# Minibinder variants against a gamma-glutamylcyclotransferase family protein

The target is a gamma-glutamylcyclotransferase family protein from Verrucomicrobiales.

Target sequence: MMSDLLFVYGALRKGASNNWRMEGACCLGSAEVLGILVKIDWYPGLVLKGDTRVKGEVYEVGADLLKKLDKFEGIGSQDEVEAEYHRIRIDVSLREEPTKAWVYEWLKGIEDYEVVHSGDWLSAMESDA

Starting binder: PPSFEAFLKMTEAELRKYPGFQSKRFLEEIFDMREETAKRRKGVEEATGDAEKAAARARYETILGAARWFYERFLLRQ

Folding the sequences together gives this model.
């Protein structure tokens, strides 16, 4: 059985509103991906195009946790509309080394959402407080 | 606006009266968080040693912080 690694960049990050959902998972450290981070609502979206250094962390997650997170992110919904995120495996920079990790990428358009130019969801949400 | 304590007890119908609380996804998050709050409070009550109780209390405080974040952002700032 392969261990699953998950890169989190938004509400699941340490210090963010939903980090409690990550309890029990081992945080392997800070990581970055290149992309565009947008503010959807109280949660962000990431598209993997563009050149912003998007900050996050990588967690080692078990199958049970990954299933719960998929449900939280709306993956596998039986609604008529397509899910807002998909989970794909990509290279992330963990401690300056490429590491394969899952990420929840935003599937909808980003043109109507505010871009988080810093790439840092925690800083963006702190300024909103 | 309701107090934080009242917010933690509001029904779905009461929450839906506020503009920020009309989305199904947001309401599901709130109810998940409230269920977890009750679980962690019970964990504090059931802890039997000083270290276990301190750890349980820290977990309880974490979920309360998350709940307060939503309260302040979506009830007080709306």
């Amino acid at each position: 059985m392969m261990s699953d690694l998950l890169f989190v960049y938004g509400a699941l990050r340490k210090g963010a509103s939903n980090n409690w959902r990550m309890e029990g998972a081992c945080c392997l450290g800070s990581a970055e991906v290149l992309g565009i981070l947008v503010k959807i609502d109280w949660y962000p979206g990431l598209v993997l195009k563009g050149d912003t250094r998007v900050k996050g962390e990588v967690y080692e997650v078990g199958a049970d946790l990954l299933k719960k997170l998929d449900k939280f992110e709306g993956i596998g919904s039986q609604d008529e509309v397509e899910a807002e995120y998909h989970r794909i495996r990509i290279d992330v920079s963990l401690r300056e080394e490429p590491t394969k990790a899952w990420v929840y990428e935003w599937l909808k358009g980003i043109e109507d959402y505010e871009v988080v130019h810093s790439g840092d969801w925690l800083s963006a949400m702190e300024s909103d407080a | 606006p309701p107090s934080f304590e009242a917010f933690l007890k509001m029904t779905e119908a009461e929450l839906r009266k506020y503009p920020g609380f009309q989305s199904k996804r947001f309401l599901e998050e709130i109810f998940d968080m409230r269920e977890e709050t009750a679980k962690r409070r019970k964990g504090v009550e059931e802890a039997t040693g000083d270290a276990e109780k301190a750890a349980a209390r820290a977990r309880y405080e974490t979920i309360l912080g998350a709940a307060r974040w939503f309260y302040e952002r979506f009830l007080l700032r709306q």

All structures and outcomes here are computed predictions, untested by experiment.

## Candidate 1

Q: Is changing the binder's glutamate 36 to phenylalanine bad news for binding?

A: Yes, predicted binding suffers. Glu36, on binder helix 3, rests against target Trp20. An aromatic neighbour might seem to suit tryptophan, but the new complex cannot be modelled reliably, leaving the cause unclear.

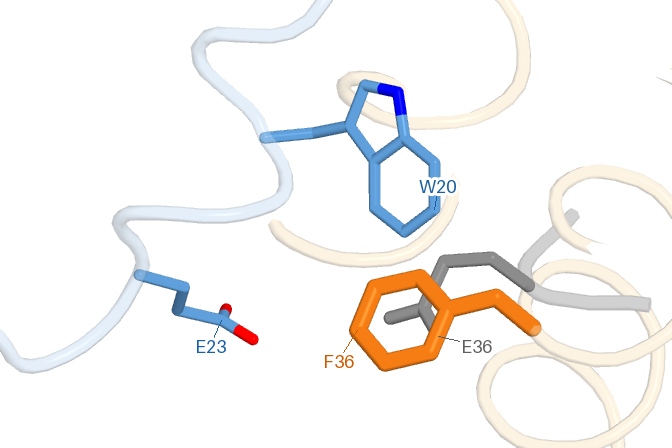
Glutamate 36 to phenylalanine, with the old side chain gray, the new one orange, and target Trp20 and Glu23 blue. Throughout, dashed lines are the polar contacts of just the one model drawn; the text goes by what most predictions agree on, which may be fewer bonds.

## Candidate 2

Q: Is arginine 40 to lysine tolerated without loss of affinity?

A: Yes, predicted affinity is about unchanged. Either positive side chain forms a salt bridge from helix 3 to target Glu23, which probably explains the tie. Arg40 stays.

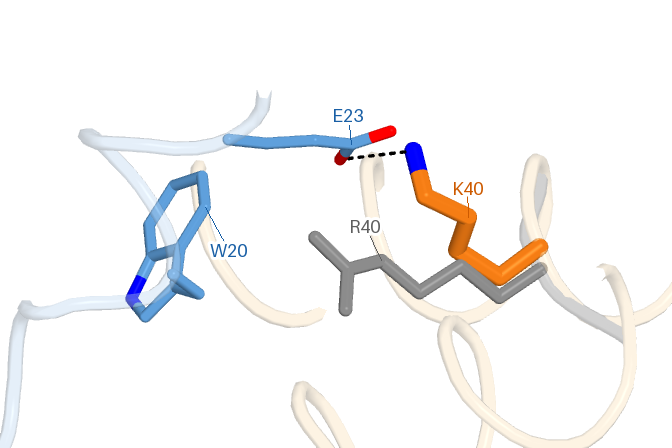
Arginine 40 to lysine, with target Trp20 and Glu23.

## Candidate 3

Q: Is aspartate 32 to glutamate harmful or helpful to the complex?

A: Neither; the prediction is roughly neutral. The longer acid on helix 3 preserves the salt bridge to target Arg21, and Asp32 is retained.

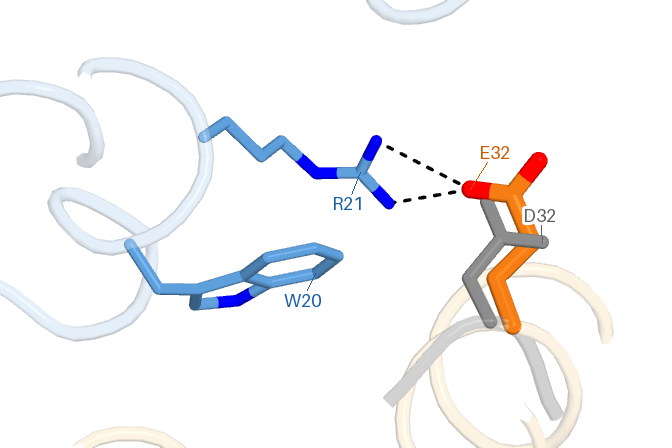
Aspartate 32 to glutamate, with target Trp20 and Arg21.

## Candidate 4

Q: Is the arginine 25 to lysine variant at least as good as the best design so far?

A: Yes, it roughly matches it in predicted binding. Both helix 3 residues touch target Tyr43. Lysine trades salt bridges with target Glu73 and Glu84 for a hydrogen bond to the target's Phe72 backbone, suggesting those bridges are replaceable. Arg25 stays.

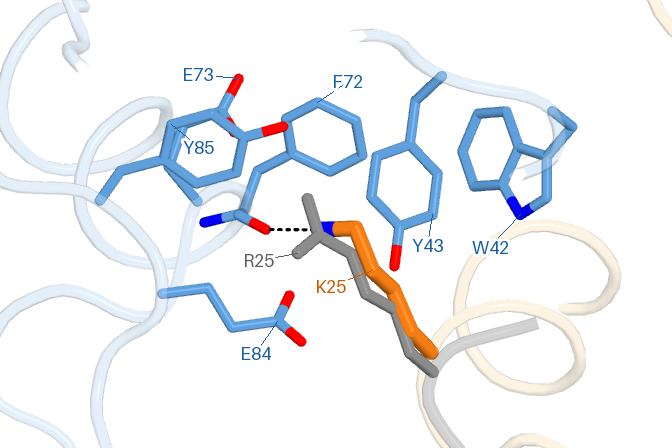
Arginine 25 to lysine, with target Tyr43, Phe72, Glu73 and Glu84.

## Candidate 5

Q: Does pairing glutamate 29 to aspartate with threonine 62 to glutamate sacrifice binding strength?

A: No, computed strength improves. On helix 3, Asp29 still meets target Arg21 and Trp42, losing a hydrogen bond to target Asn18 but reaching target Phe72. On helix 4, Thr62 only grazes target Glu23, whereas Glu62 lies against target Trp20, despite Glu23's like charge nearby. Binder Asp32 also settles against target Trp20 and Arg21.

The added packing may explain the gain, though neither edit can be credited alone. Both carry forward.

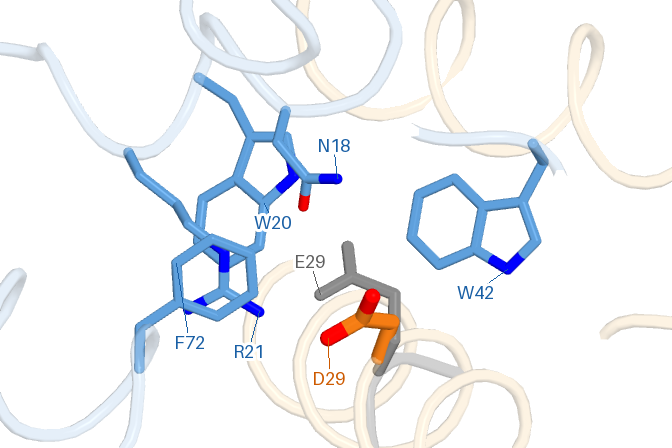
Glutamate 29 to aspartate, with target Asn18, Arg21, Trp42 and Phe72.

## Candidate 6

Q: Is arginine 73 to tyrosine bad news for binding?

A: No, the prediction is neutral news. Arg73, on helix 4, hardly reaches target Met125, while tyrosine hydrogen-bonds to target Asp41 and leans on target Trp42. Among other shifts, binder Phe74 loses Trp42, so gains and losses may cancel. Arg73 stays.

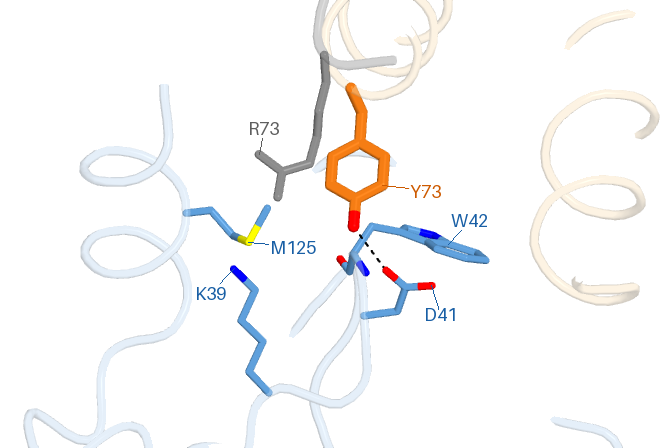
Arginine 73 to tyrosine, with target Asp41, Trp42 and Met125.

## Candidate 7

Q: Is arginine 77 to tryptophan tolerated without loss of affinity?

A: Yes, expected affinity holds about level. This loop position goes from having no stable partner to touching target Trp42. However, binder Phe74 loses that ring and binder Glu62 loses target Trp20, possibly offsetting the new contact. Arg77 is kept.

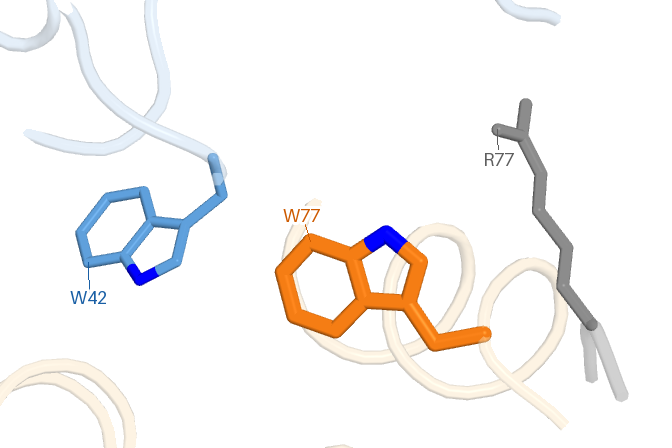
Arginine 77 to tryptophan beside target Trp42, with the old binder overlaid on the new pose.

## Candidate 8

Q: Is alanine 66 to glutamine harmful or helpful to the complex?

A: Harmful, as modelled. Ala66, on helix 4, just brushes target Ser17 and Trp20. Glutamine presses against Trp20 and hydrogen-bonds to its backbone, but binder Glu62 loses its contact there. The larger side chain may crowd this spot, and alanine stays.

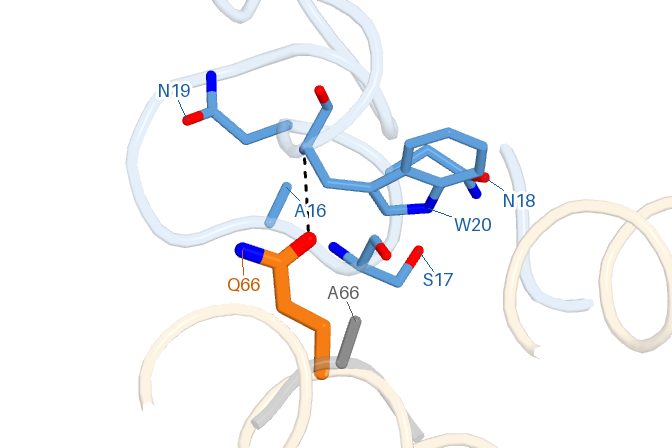
Alanine 66 to glutamine, with target Ser17, Asn19 and Trp20.

## Candidate 9

Q: Does methionine 33 to isoleucine clear the bar set by the best design so far?

A: Yes, and it surpasses it in predicted binding. Methionine on helix 3 only skims target Trp20, while isoleucine sits against it, plausibly giving the ring a firmer, branched hydrophobic support. Binder Arg25 also gains target Trp42 and loses its bridge to target Glu84. Ile33 carries forward.

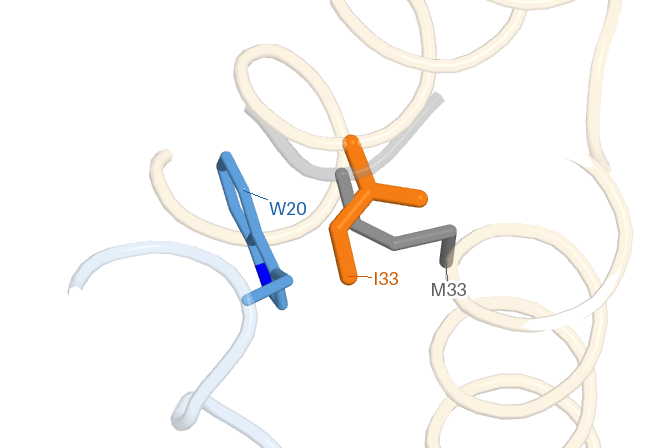
Methionine 33 to isoleucine, with target Trp20.

## Candidate 10

Q: Do glutamate 36 to arginine and phenylalanine 70 to tyrosine together sacrifice binding strength?

A: Yes, predicted strength drops sharply. Beforehand, Glu36 touches target Trp20, and Phe70 on helix 4 touches target Ser17 and Trp42. A positive charge near target Glu23 looks attractive, but no dependable arrangement emerges, so contacts cannot explain the loss or assign blame. Both edits are dropped.

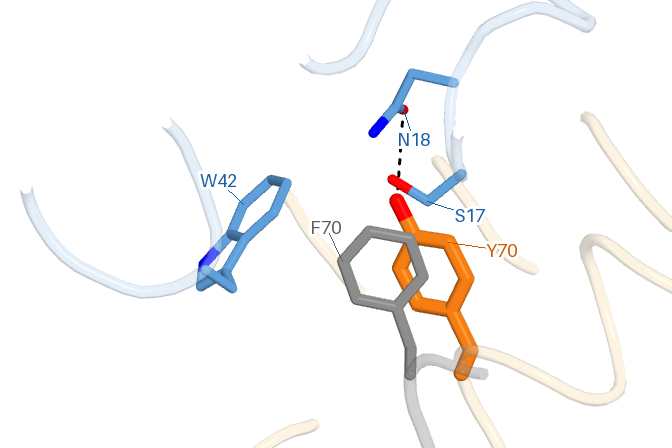
Phenylalanine 70 to tyrosine, with target Ser17, Asn18 and Trp42.

## Candidate 11

Q: Is phenylalanine 26 to methionine bad news for binding?

A: No, good news: predicted binding rises. Both helix 3 residues lie against target Trp42, so the contacts do not explain the gain, though flexible methionine may fit the ring more closely. Met26 carries forward.

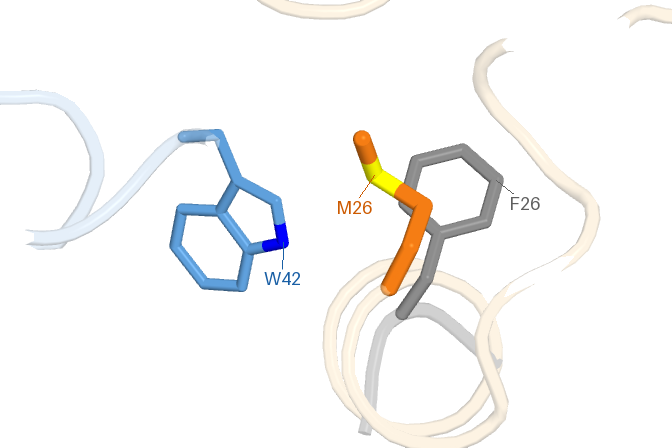
Phenylalanine 26 to methionine, with target Trp42.

## Candidate 12

Q: Are arginine 40 to histidine and alanine 66 to glutamine tolerated together without loss of affinity?

A: No, computed affinity falls steeply. His40 replaces the salt bridge to target Glu23 with a hydrogen bond. Gln66 meets target Ser17, Asn19 and Trp20, while binder Glu62 again loses Trp20. Glutamine alone hurts in an earlier design, and losing the charge pair may compound that. Neither edit is kept.

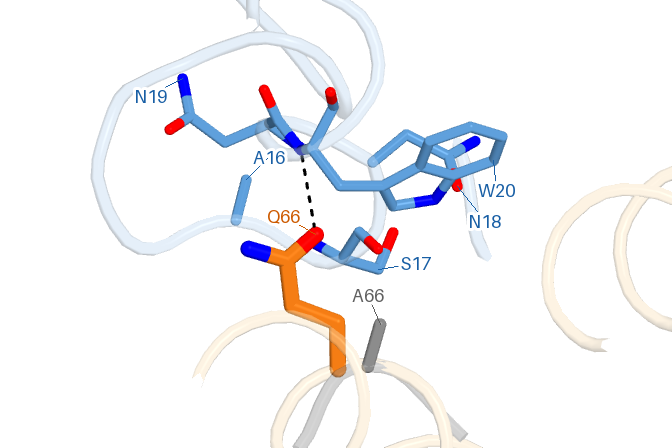
Alanine 66 to glutamine, with target Ser17, Asn19 and Trp20.

## Candidate 13

Q: Is aspartate 29 to asparagine harmful or helpful to the complex?

A: Helpful, by prediction. Asparagine keeps the contacts with target Asn18 and Trp42, and turns the salt bridge with target Arg21 into a hydrogen bond. A neutral amide may be easier to bury beside an aromatic ring than a charged acid. Asn29 carries forward.

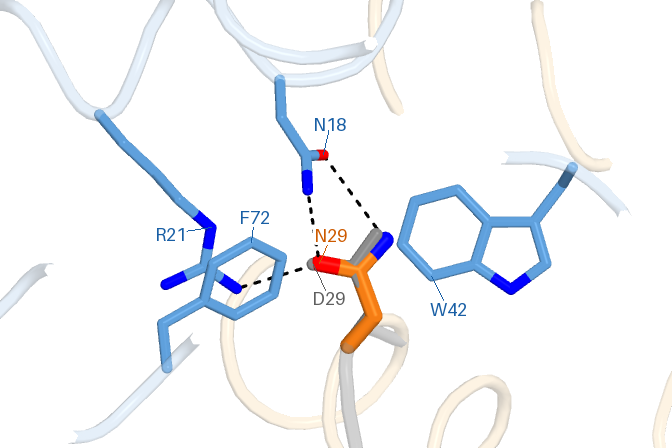
Aspartate 29 to asparagine, with target Asn18, Arg21 and Trp42.

## Candidate 14

Q: With phenylalanine 70 to isoleucine and arginine 77 to methionine, does the binder measure up to the best design so far?

A: No, predicted binding falls far short. Ile70 loses target Ser17 and Trp42, while Met77 finds no lasting partner where arginine grazes target Ala129. Binder Asn29 also loses target Asn18, and binder Phe74 loses target Trp42. The missing ring is the likelier cause, though it is not tested alone. Both edits are dropped.

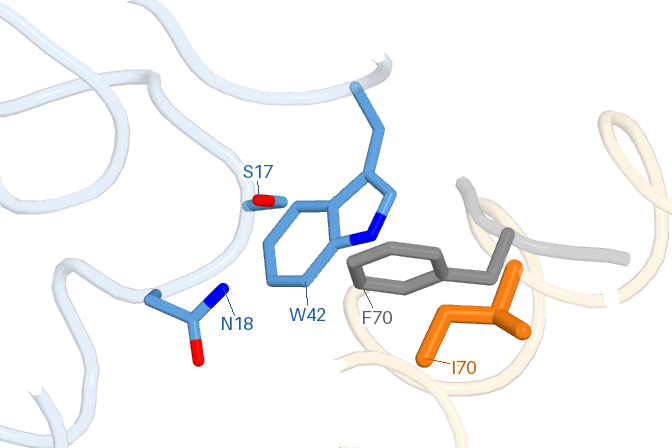
Phenylalanine 70 to isoleucine, with target Ser17, Asn18 and Trp42.

## Candidate 15

Q: Do isoleucine 63 to leucine and phenylalanine 70 to serine together sacrifice binding strength?

A: Yes, modelled strength is greatly reduced. On helix 4, Leu63 preserves the contact with target Trp20, but small, polar Ser70 loses hold of the target. Binder Asn29 and Phe74 suffer the same losses as in the previous candidate, again implicating the missing ring without proving it. Neither edit is kept.

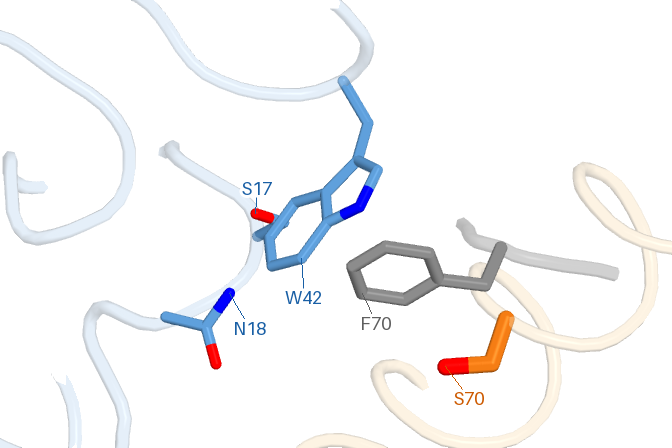
Phenylalanine 70 to serine, with target Ser17, Asn18 and Trp42.

## Candidate 16

Q: Is aspartate 32 to tryptophan bad news for binding?

A: Yes, predicted binding suffers. Tryptophan lies against target Arg21 and Lys71, but gives up the Arg21 salt bridge and the contact with target Trp20. Bulk seems a poor substitute for the acid, and Asp32 stays.

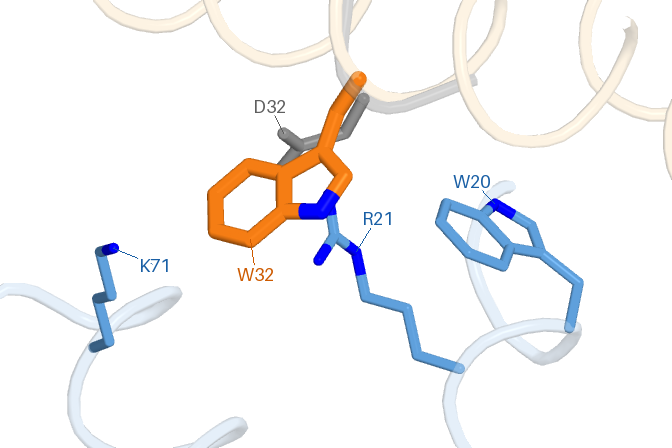
Aspartate 32 to tryptophan, with target Trp20, Arg21 and Lys71.

## Candidate 17

Q: Is aspartate 32 to glutamate tolerated in the current design without loss of affinity?

A: Yes, predicted affinity is about the same. Glutamate loses the close packing against target Trp20 and Arg21 but keeps the salt bridge, suggesting that charge matters most here. Asp32 is retained.

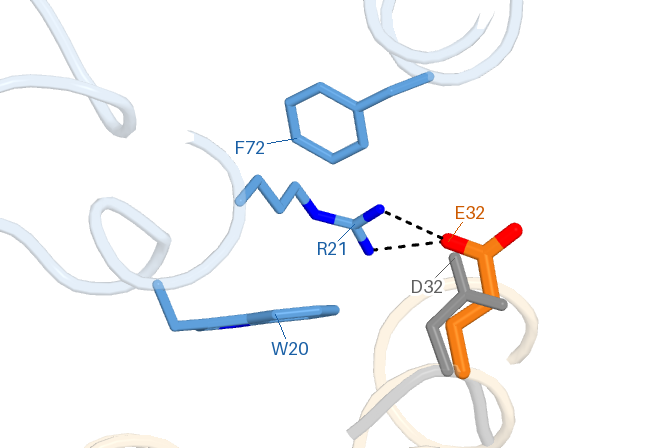
Aspartate 32 to glutamate, with target Trp20, Arg21 and Phe72.

## What the predictions favor

Candidate 13 is the overall best, with a confidently modelled interface and far better predicted binding than the start. Its net edits are phenylalanine 26 to methionine, glutamate 29 to asparagine, methionine 33 to isoleucine and threonine 62 to glutamate.

Final binder: PPSFEAFLKMTEAELRKYPGFQSKRMLENIFDIREETAKRRKGVEEATGDAEKAAARARYEEILGAARWFYERFLLRQ

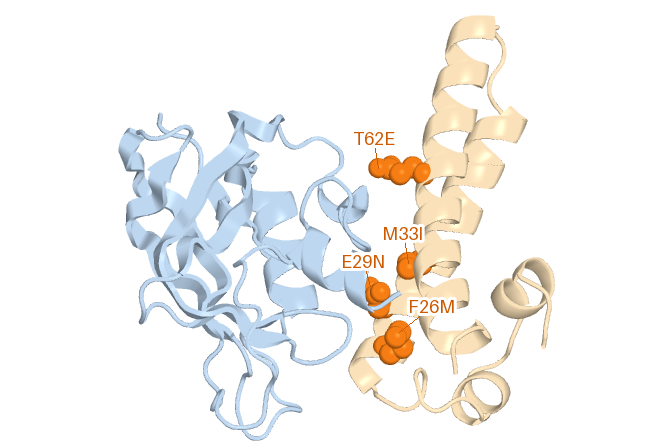
The final complex, with the target pale blue, the binder pale orange and side chains that differ from the start as orange spheres.

The predictions favor a binder whose helices 3 and 4 fit around the target's Trp20 and Trp42. Binder Asp32, Ile33, Glu36, Glu62 and Ile63 meet Trp20, with a branched hydrophobic side chain preferred at 33. Binder Arg25, Met26, Asn29, Phe70 and Phe74 meet Trp42, where the preferences are a flexible hydrophobe at 26, a small neutral amide at 29 and, apparently, phenylalanine at 70. Nearby, target Arg21 suits an acid at binder position 32, and target Glu23 suits a positive charge at binder position 40.

In the binder, the predictions argue against bulky aromatics at 32 or 36 and glutamine in place of the small Ala66. Replacing Phe70 also looks risky, although that evidence comes only from paired edits. Extra aromatics at 73 or 77 reach target Trp42 but bring no predicted gain.